# An antibody Fv against a Micromonospora glyoxalase

The surface this Fv covers on the Micromonospora glyoxalase runs from a charged helix, across strands bearing hydrophobic side chains, to an acidic loop.

Target: MTDQSITTGHVGLNVTDLDRSLDFYRQALDIEVIGRSDVDGRRYGFLGRDDLLMITLWQQSGAPFAADRAGLHHLSFQVADVPALNEVERRLRGLGADIRDDNGVPGELAAAGQLFCYDPDGIRLEVYAVQRPPRPATATGDGPPCGFF

Starting design: VH: DVQLQESGPSLVKPSQTLSLTCSVTGDGATLGLSSWIRKFPGNRLEYMGFVLSNGLKFYNPSLKSRISITRDTSKNQYYLDLNSVTTEDTATYYCANNNGKYWGQGTLVTVSA VL: DIVLTQSPATLSVTPGNSVSLSCRASQSVSKFLHWYQQKSHESPRLLIKYASELMSGIPSRFSGSGSGTDFTLSINSVETEDFGMYFCQQLELDPRTFGGGTKLEIK

Here is the predicted structure of the unmutated complex.
């Protein structure tokens, strides 16, 4: 049986320092460097788990990510449950990553089983657990429930 | 657990094509094989090439005109073809996943007239 | 291609003693270096990934260190099951390459 429905493949990101970004993503997400090349200073690398490609990184930027232009608001990754998310949190804190809650407050999780952080170039990332406590129906802020300005 | 197993001929004549199959089985098996490695007499290992899950291929330049690595996702199988072999291609051939965690048992291929 | 030079080619050790195996790269590979063990009639076994990250199930007497061009695999208190071949592999630049190996044998 063949299903030809379209799905999301992998995400490509421009980065300033390939080695730094490869080390960040592989450690934070517990994934592997699948392949990489460096020909005449054109550097790129591939990341994934069990040879399933998830992320491609391209050393094409001379400057960090600019959040105030049309582009990527955030990139979201999914884990199975809260213990798996807590392991991602532990890895991120060990890397000294910038973790923010859904109001942008540094150092706090957005919810049990949900976090936001930034990669080395300032690309905003989200990681969340599929199996987690229901998000409280609190409206303490005016921001959207799946991210912040 | 993931298991990999190489299959194919143990003897190939010079100038022929060496063709091997890597079968991936096991609980929770992924299409985790993407690499072929060979070990020559004298314990020298050579990375031959790989295929990524999106079909991109990388071949060792020392083999680039002779090597082809392909996959059949419906069978969970990967294939190595090495054309125009010589006695210097005599080696034990391994399939492995890209990060090197899982390896097949290896198959000795002798190239001899 | 990046050449990895392993030394010594053979290392004889009495069980219980500690050893260090060297891998030197012809150019920087940053931390993108793996260590494998291969015993007679077995497939290679990944011991350490990314220079220093010990694989699950590998005894803690194994450790790796180094960055750039010089890397070391250390085995504290060698046990009889540790004898065999040890290979380093770089993943900095295609094609990936292996070192020539160090044979660890009983003294």

All structures and outcomes here are computed, and none has been confirmed by experiment. Numbering is sequential along each chain. Binder residues are marked heavy or light, and the others belong to the target.

## Around target E32

The first variant combines light K49R, at a framework lysine salt-bridged to target E32, with light D94E, at a CDR-L3 aspartate that grazes R36. With these changes, the predicted hold on the target loosens. The arginine keeps the bridge and the glutamate lies against R36 and S37, but light Y50 loses its hydrogen bond to E32, which may outweigh the new contacts.

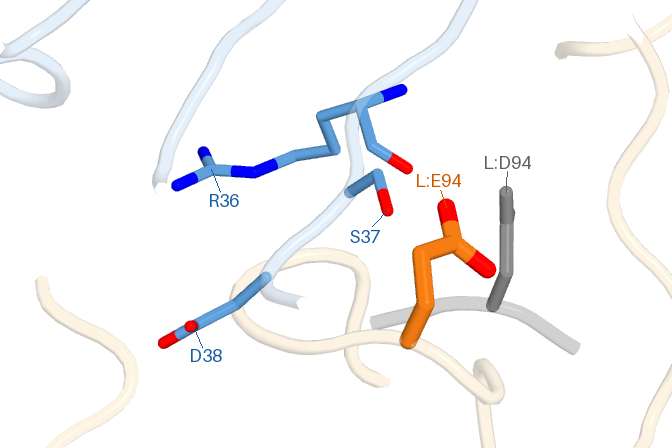
Light D94E beside target R36, S37 and D38, with the old side chain gray, the new one orange and the target blue. In every panel, a dashed line is a polar contact in that particular model; a bond that most other predictions lack is treated as absent in the text.

Again from the start, heavy L31S replaces a leucine brushing target D50 and D51, and heavy N99L an asparagine resting on E32. The model says the pair strengthens the interface, and both are carried forward. The serine makes no lasting contact, while the new leucine still rests on E32. Either shedding a poorly buried leucine or better covering the glutamate's aliphatic stem could explain the gain.

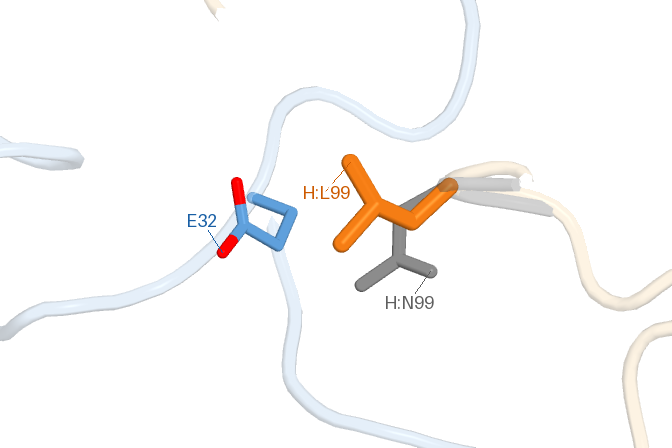
Heavy N99L beside target E32.

## The helix and the neighboring strands

Heavy L52K puts a charge where leucine touches target I34 and F46, and light F32I removes a ring lying among D19, L22, V33 and R36. Taken together, they appear to strongly disfavor predicted binding. The model cannot place the Fv reliably, so there are no new contacts to read. Burying a lysine and losing a broad aromatic face are both plausible costs.

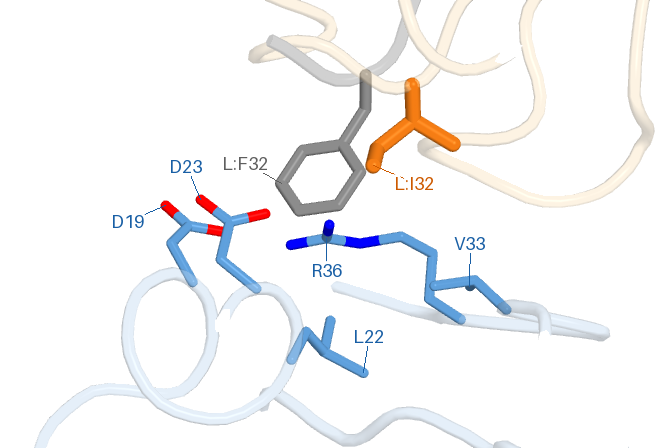
Light F32I among target D19, L22, D23, V33 and R36.

Next, light S30T alters a contact with target D19, and light Y50N replaces a tyrosine that lies on R26 and V33 and hydrogen-bonds to E32 and the V33 backbone. In the model, this variant performs far worse than the best design so far. Its placement is uncertain. Asparagine is probably too short to span the tyrosine's partners, though the threonine may contribute.

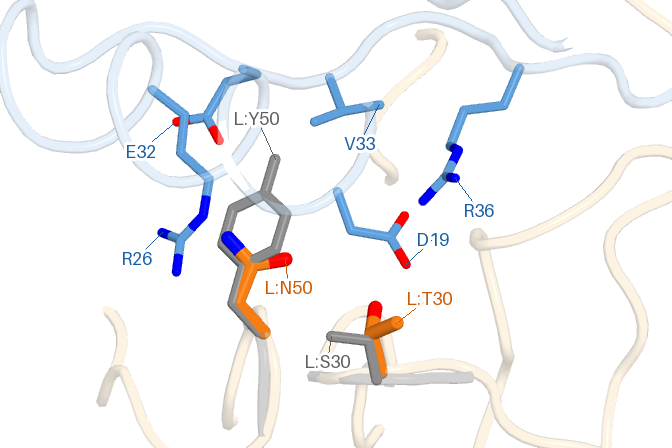
Light Y50N and S30T, laid onto the earlier design's pose, with target D19, R26, E32, V33 and R36.

Heavy N98H changes an asparagine that touches target I34 and hydrogen-bonds to its backbone. With it, light E92L removes a glutamate that bridges to R36 and R43 but sits near the like-charged D19. The pair is predicted to reduce affinity sharply, and no dependable pose emerges. Relief of repulsion may not repay the lost bridges, or histidine may fit poorly against the strand.

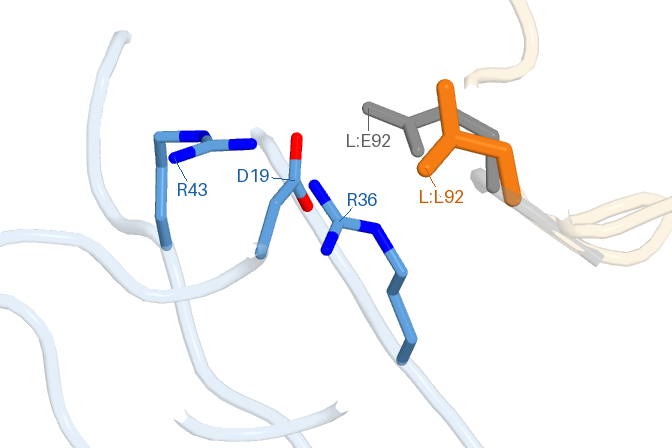
Light E92L with target D19, R36 and R43.

Light Y50F takes the hydroxyl from the tyrosine bonded to target E32 and V33, while light L93R replaces a leucine against S37 and D38. The computed hold loosens greatly, leaving the geometry unresolved. Lost hydrogen bonding is a tempting explanation, but the arginine could be enough by itself.

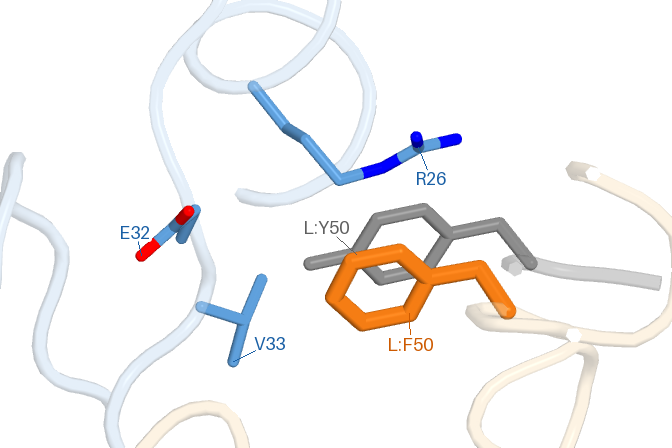
Light Y50F with target R26, E32 and V33.

At the same positions, light Y50A removes the whole ring from target R26 and V33, and light L93T shortens the side chain by S37 and D38. The model says this badly weakens the interface, and it offers no trustworthy pose. Both changes give up nonpolar surface, so poorer packing is a likely cause.

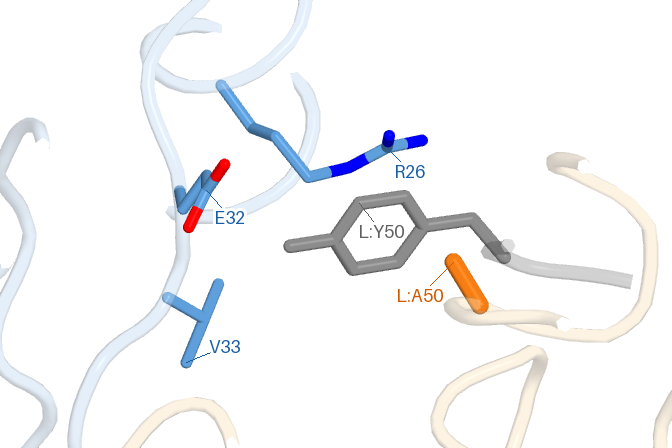
Light Y50A with target R26, E32 and V33.

Heavy L56M alters a contact with target F46, and light F32V shrinks the residue between the helix and V33 and R36. Together they appear to weigh heavily against binding in the model. The Fv again has no settled position. Valine, like isoleucine, probably cannot fill the ring's space, although neither is tested alone.

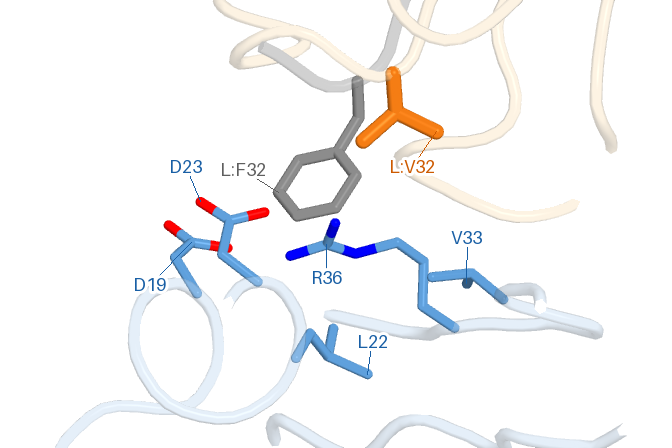
Light F32V among target D19, L22, D23, V33 and R36.

## The strand backbone and the acidic loop

Heavy L33S replaces a leucine against target D51, and light D94H an aspartate that now lies on R36 and hydrogen-bonds to its backbone. This variant is predicted to perform far worse than the best design so far. With no reliable structure, I can only suggest lost cover at the loop or crowding by histidine at the strand.

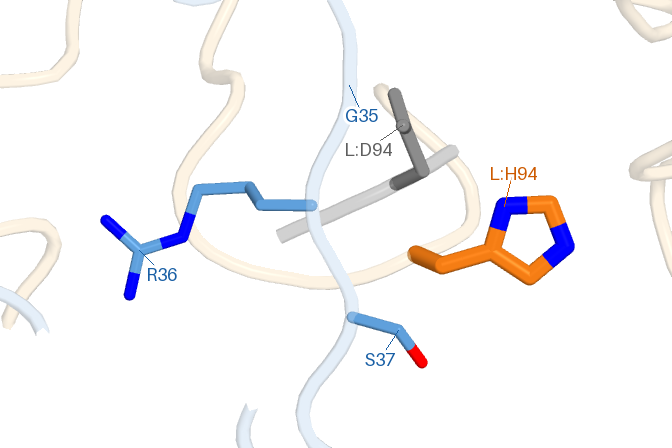
Light D94H beside target G35, R36 and S37.

Light K49F removes the salt bridge to target E32, and light R96L removes a hydrogen-bond donor to the I34 backbone. The pair is predicted to reduce affinity severely. The new contacts cannot be assigned, but neither hydrophobic side chain can supply those polar bonds, which probably matters.

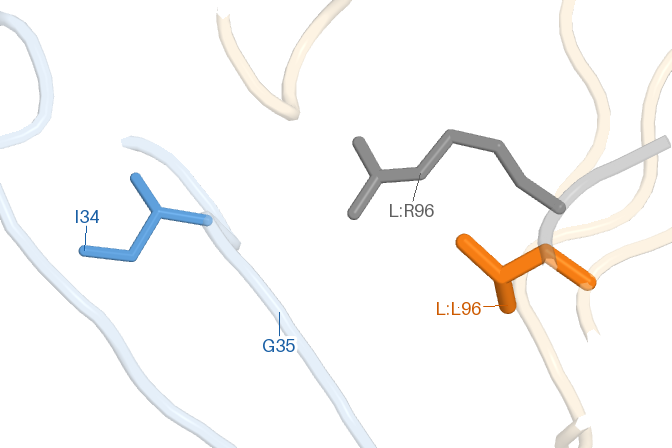
Light R96L beside target I34 and G35.

Light D94S and light R96K revisit the residues bonded to the backbone of target R36 and I34, respectively. With these changes, the predicted hold tightens, and both are kept. Lysine preserves the bond to I34, while serine leaves R36 and only grazes V39. The heavy chain gains contacts at D50 and D51, and light E92 no longer sits close to D19, though heavy N98 and light E92 lose hydrogen bonds to the strand. The benefit may come from this broader resettling.

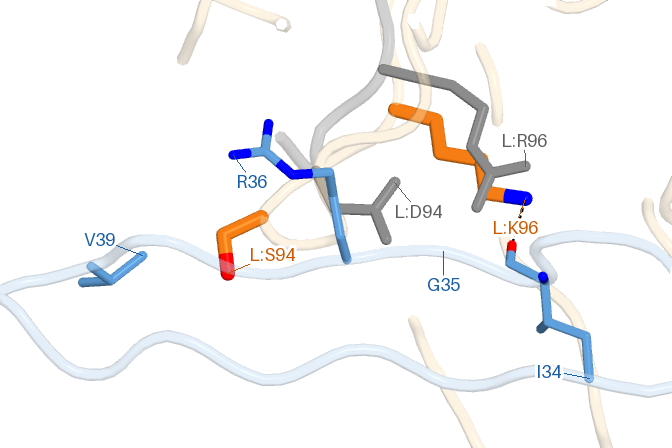
Light D94S and R96K with target I34, G35, R36 and V39.

Heavy L33D puts an acid where leucine now touches target D50, and light Y50N again removes the tyrosine from R26, E32 and V33. The model says the interface is much weaker and finds no convincing arrangement. Repulsion from the acidic loop may compound the loss of the tyrosine.

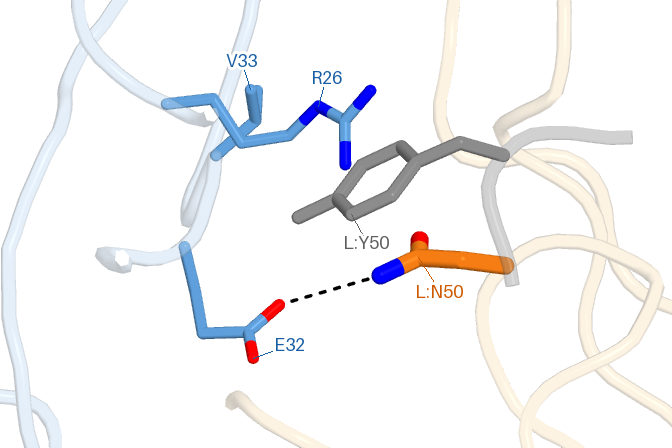
Light Y50N with target R26, E32 and V33.

## The sheet face around target Y44 and F46

Heavy N54Y enlarges a residue that skims target H10 and L53, and heavy L56F enlarges one resting on F46. As a pair, they appear to strongly disfavor modelled binding. The tyrosine reaches L53 and the phenylalanine meets Y44 and F46, but the Fv shifts: heavy F50 and L52 come off target I34, and heavy L33 leaves D50. The added bulk seems to buy peripheral contacts at the expense of central packing.

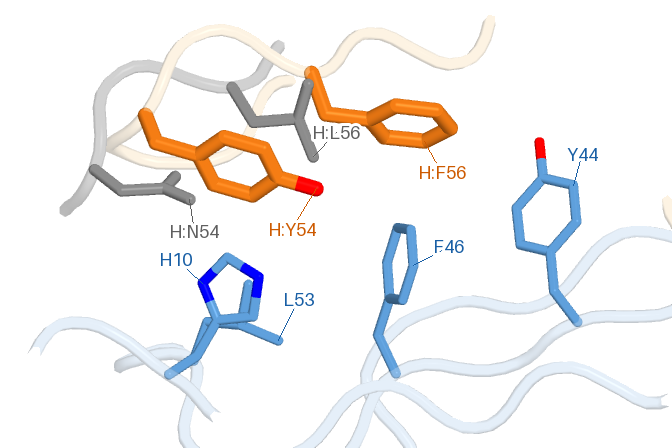
Heavy N54Y and L56F with target H10, Y44, F46 and L53.

Light P95R changes a CDR-L3 proline that has no persistent target contact. In the model, this variant performs better than the best design so far, and it is carried forward. The arginine makes no persistent contact either, so direct contacts do not explain the result. Nearby, light L93 gains packing against target I34 and Y44, while light E92 loses its bridge to R36. Removing proline may let the loop seat that leucine better.

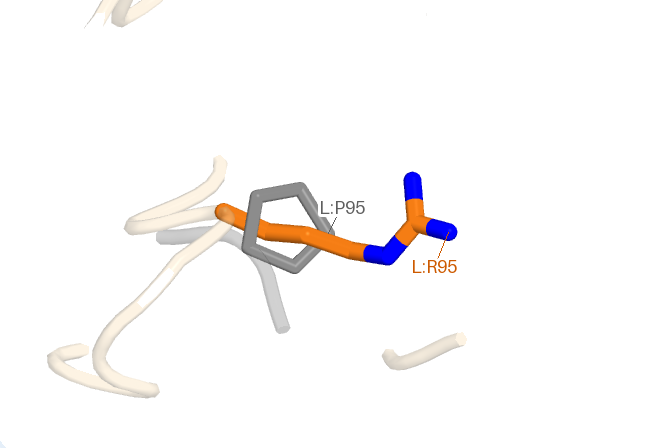
Light P95R, with no target residue near enough to draw.

Light L93R then replaces that leucine, which now lies against target I34, G35, R36, Y44 and F46 and pairs backbone to backbone with R36. Compared with the best design so far, it is predicted to reduce affinity greatly. Arginine keeps the backbone bond and both touches and hydrogen-bonds to Y44, but the remaining packing is gone. This isolated change suggests that the site needs a nonpolar fit, consistent with the earlier paired changes here.

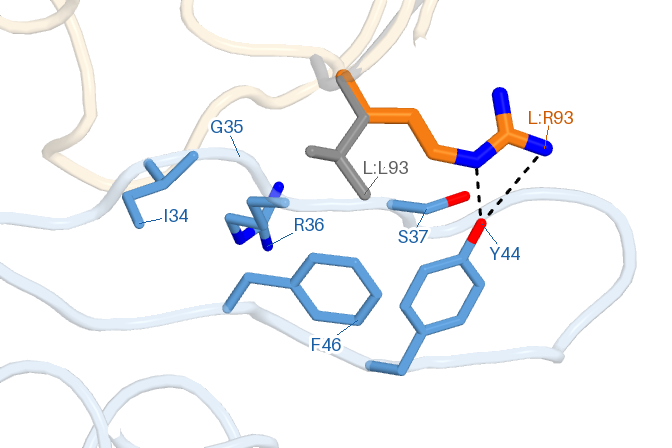
Light L93R with target I34, G35, R36, S37, Y44 and F46.

## The whole interface

The best design overall carries heavy L31S and N99L with light D94S, P95R and R96K. It is predicted to bind far better than the start, with a confidently modelled interface.

Final design: VH: DVQLQESGPSLVKPSQTLSLTCSVTGDGATSGLSSWIRKFPGNRLEYMGFVLSNGLKFYNPSLKSRISITRDTSKNQYYLDLNSVTTEDTATYYCANNLGKYWGQGTLVTVSA VL: DIVLTQSPATLSVTPGNSVSLSCRASQSVSKFLHWYQQKSHESPRLLIKYASELMSGIPSRFSGSGSGTDFTLSINSVETEDFGMYFCQQLELSRKTFGGGTKLEIK

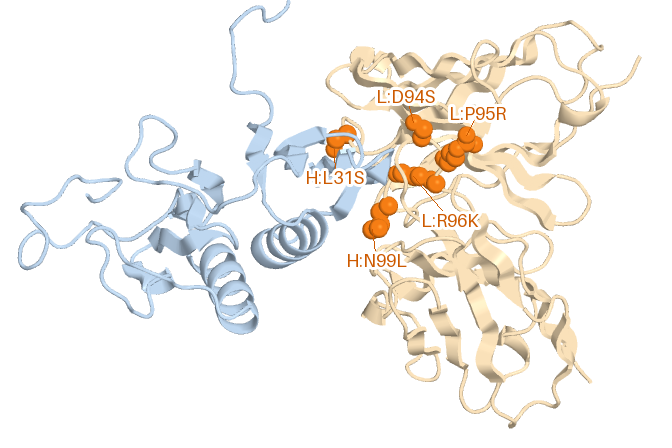
The final complex, with the target pale blue, the binder pale orange and side chains that differ from the start as orange spheres.

The predictions favor nonpolar cover over target I34 and F46, supplied by light L93 and heavy F50, L52 and F58. Toward the helix they favor aromatic rings at light F32 and Y50, though that evidence comes from paired changes.

The favored polar contacts are a donor at light 96 for the target I34 backbone, where lysine serves, and complementary charges: light K49 with target E32, light E53 with R26, light K31 with D23, and heavy R71 with D51. In CDR-L3, the preferred design has a small serine at light 94 and arginine in place of proline at light 95.

The predictions argue against putting charge on the hydrophobic patch, trimming the light-chain aromatics, facing the acidic loop with another acid, or adding rings at heavy 54 and 56 together.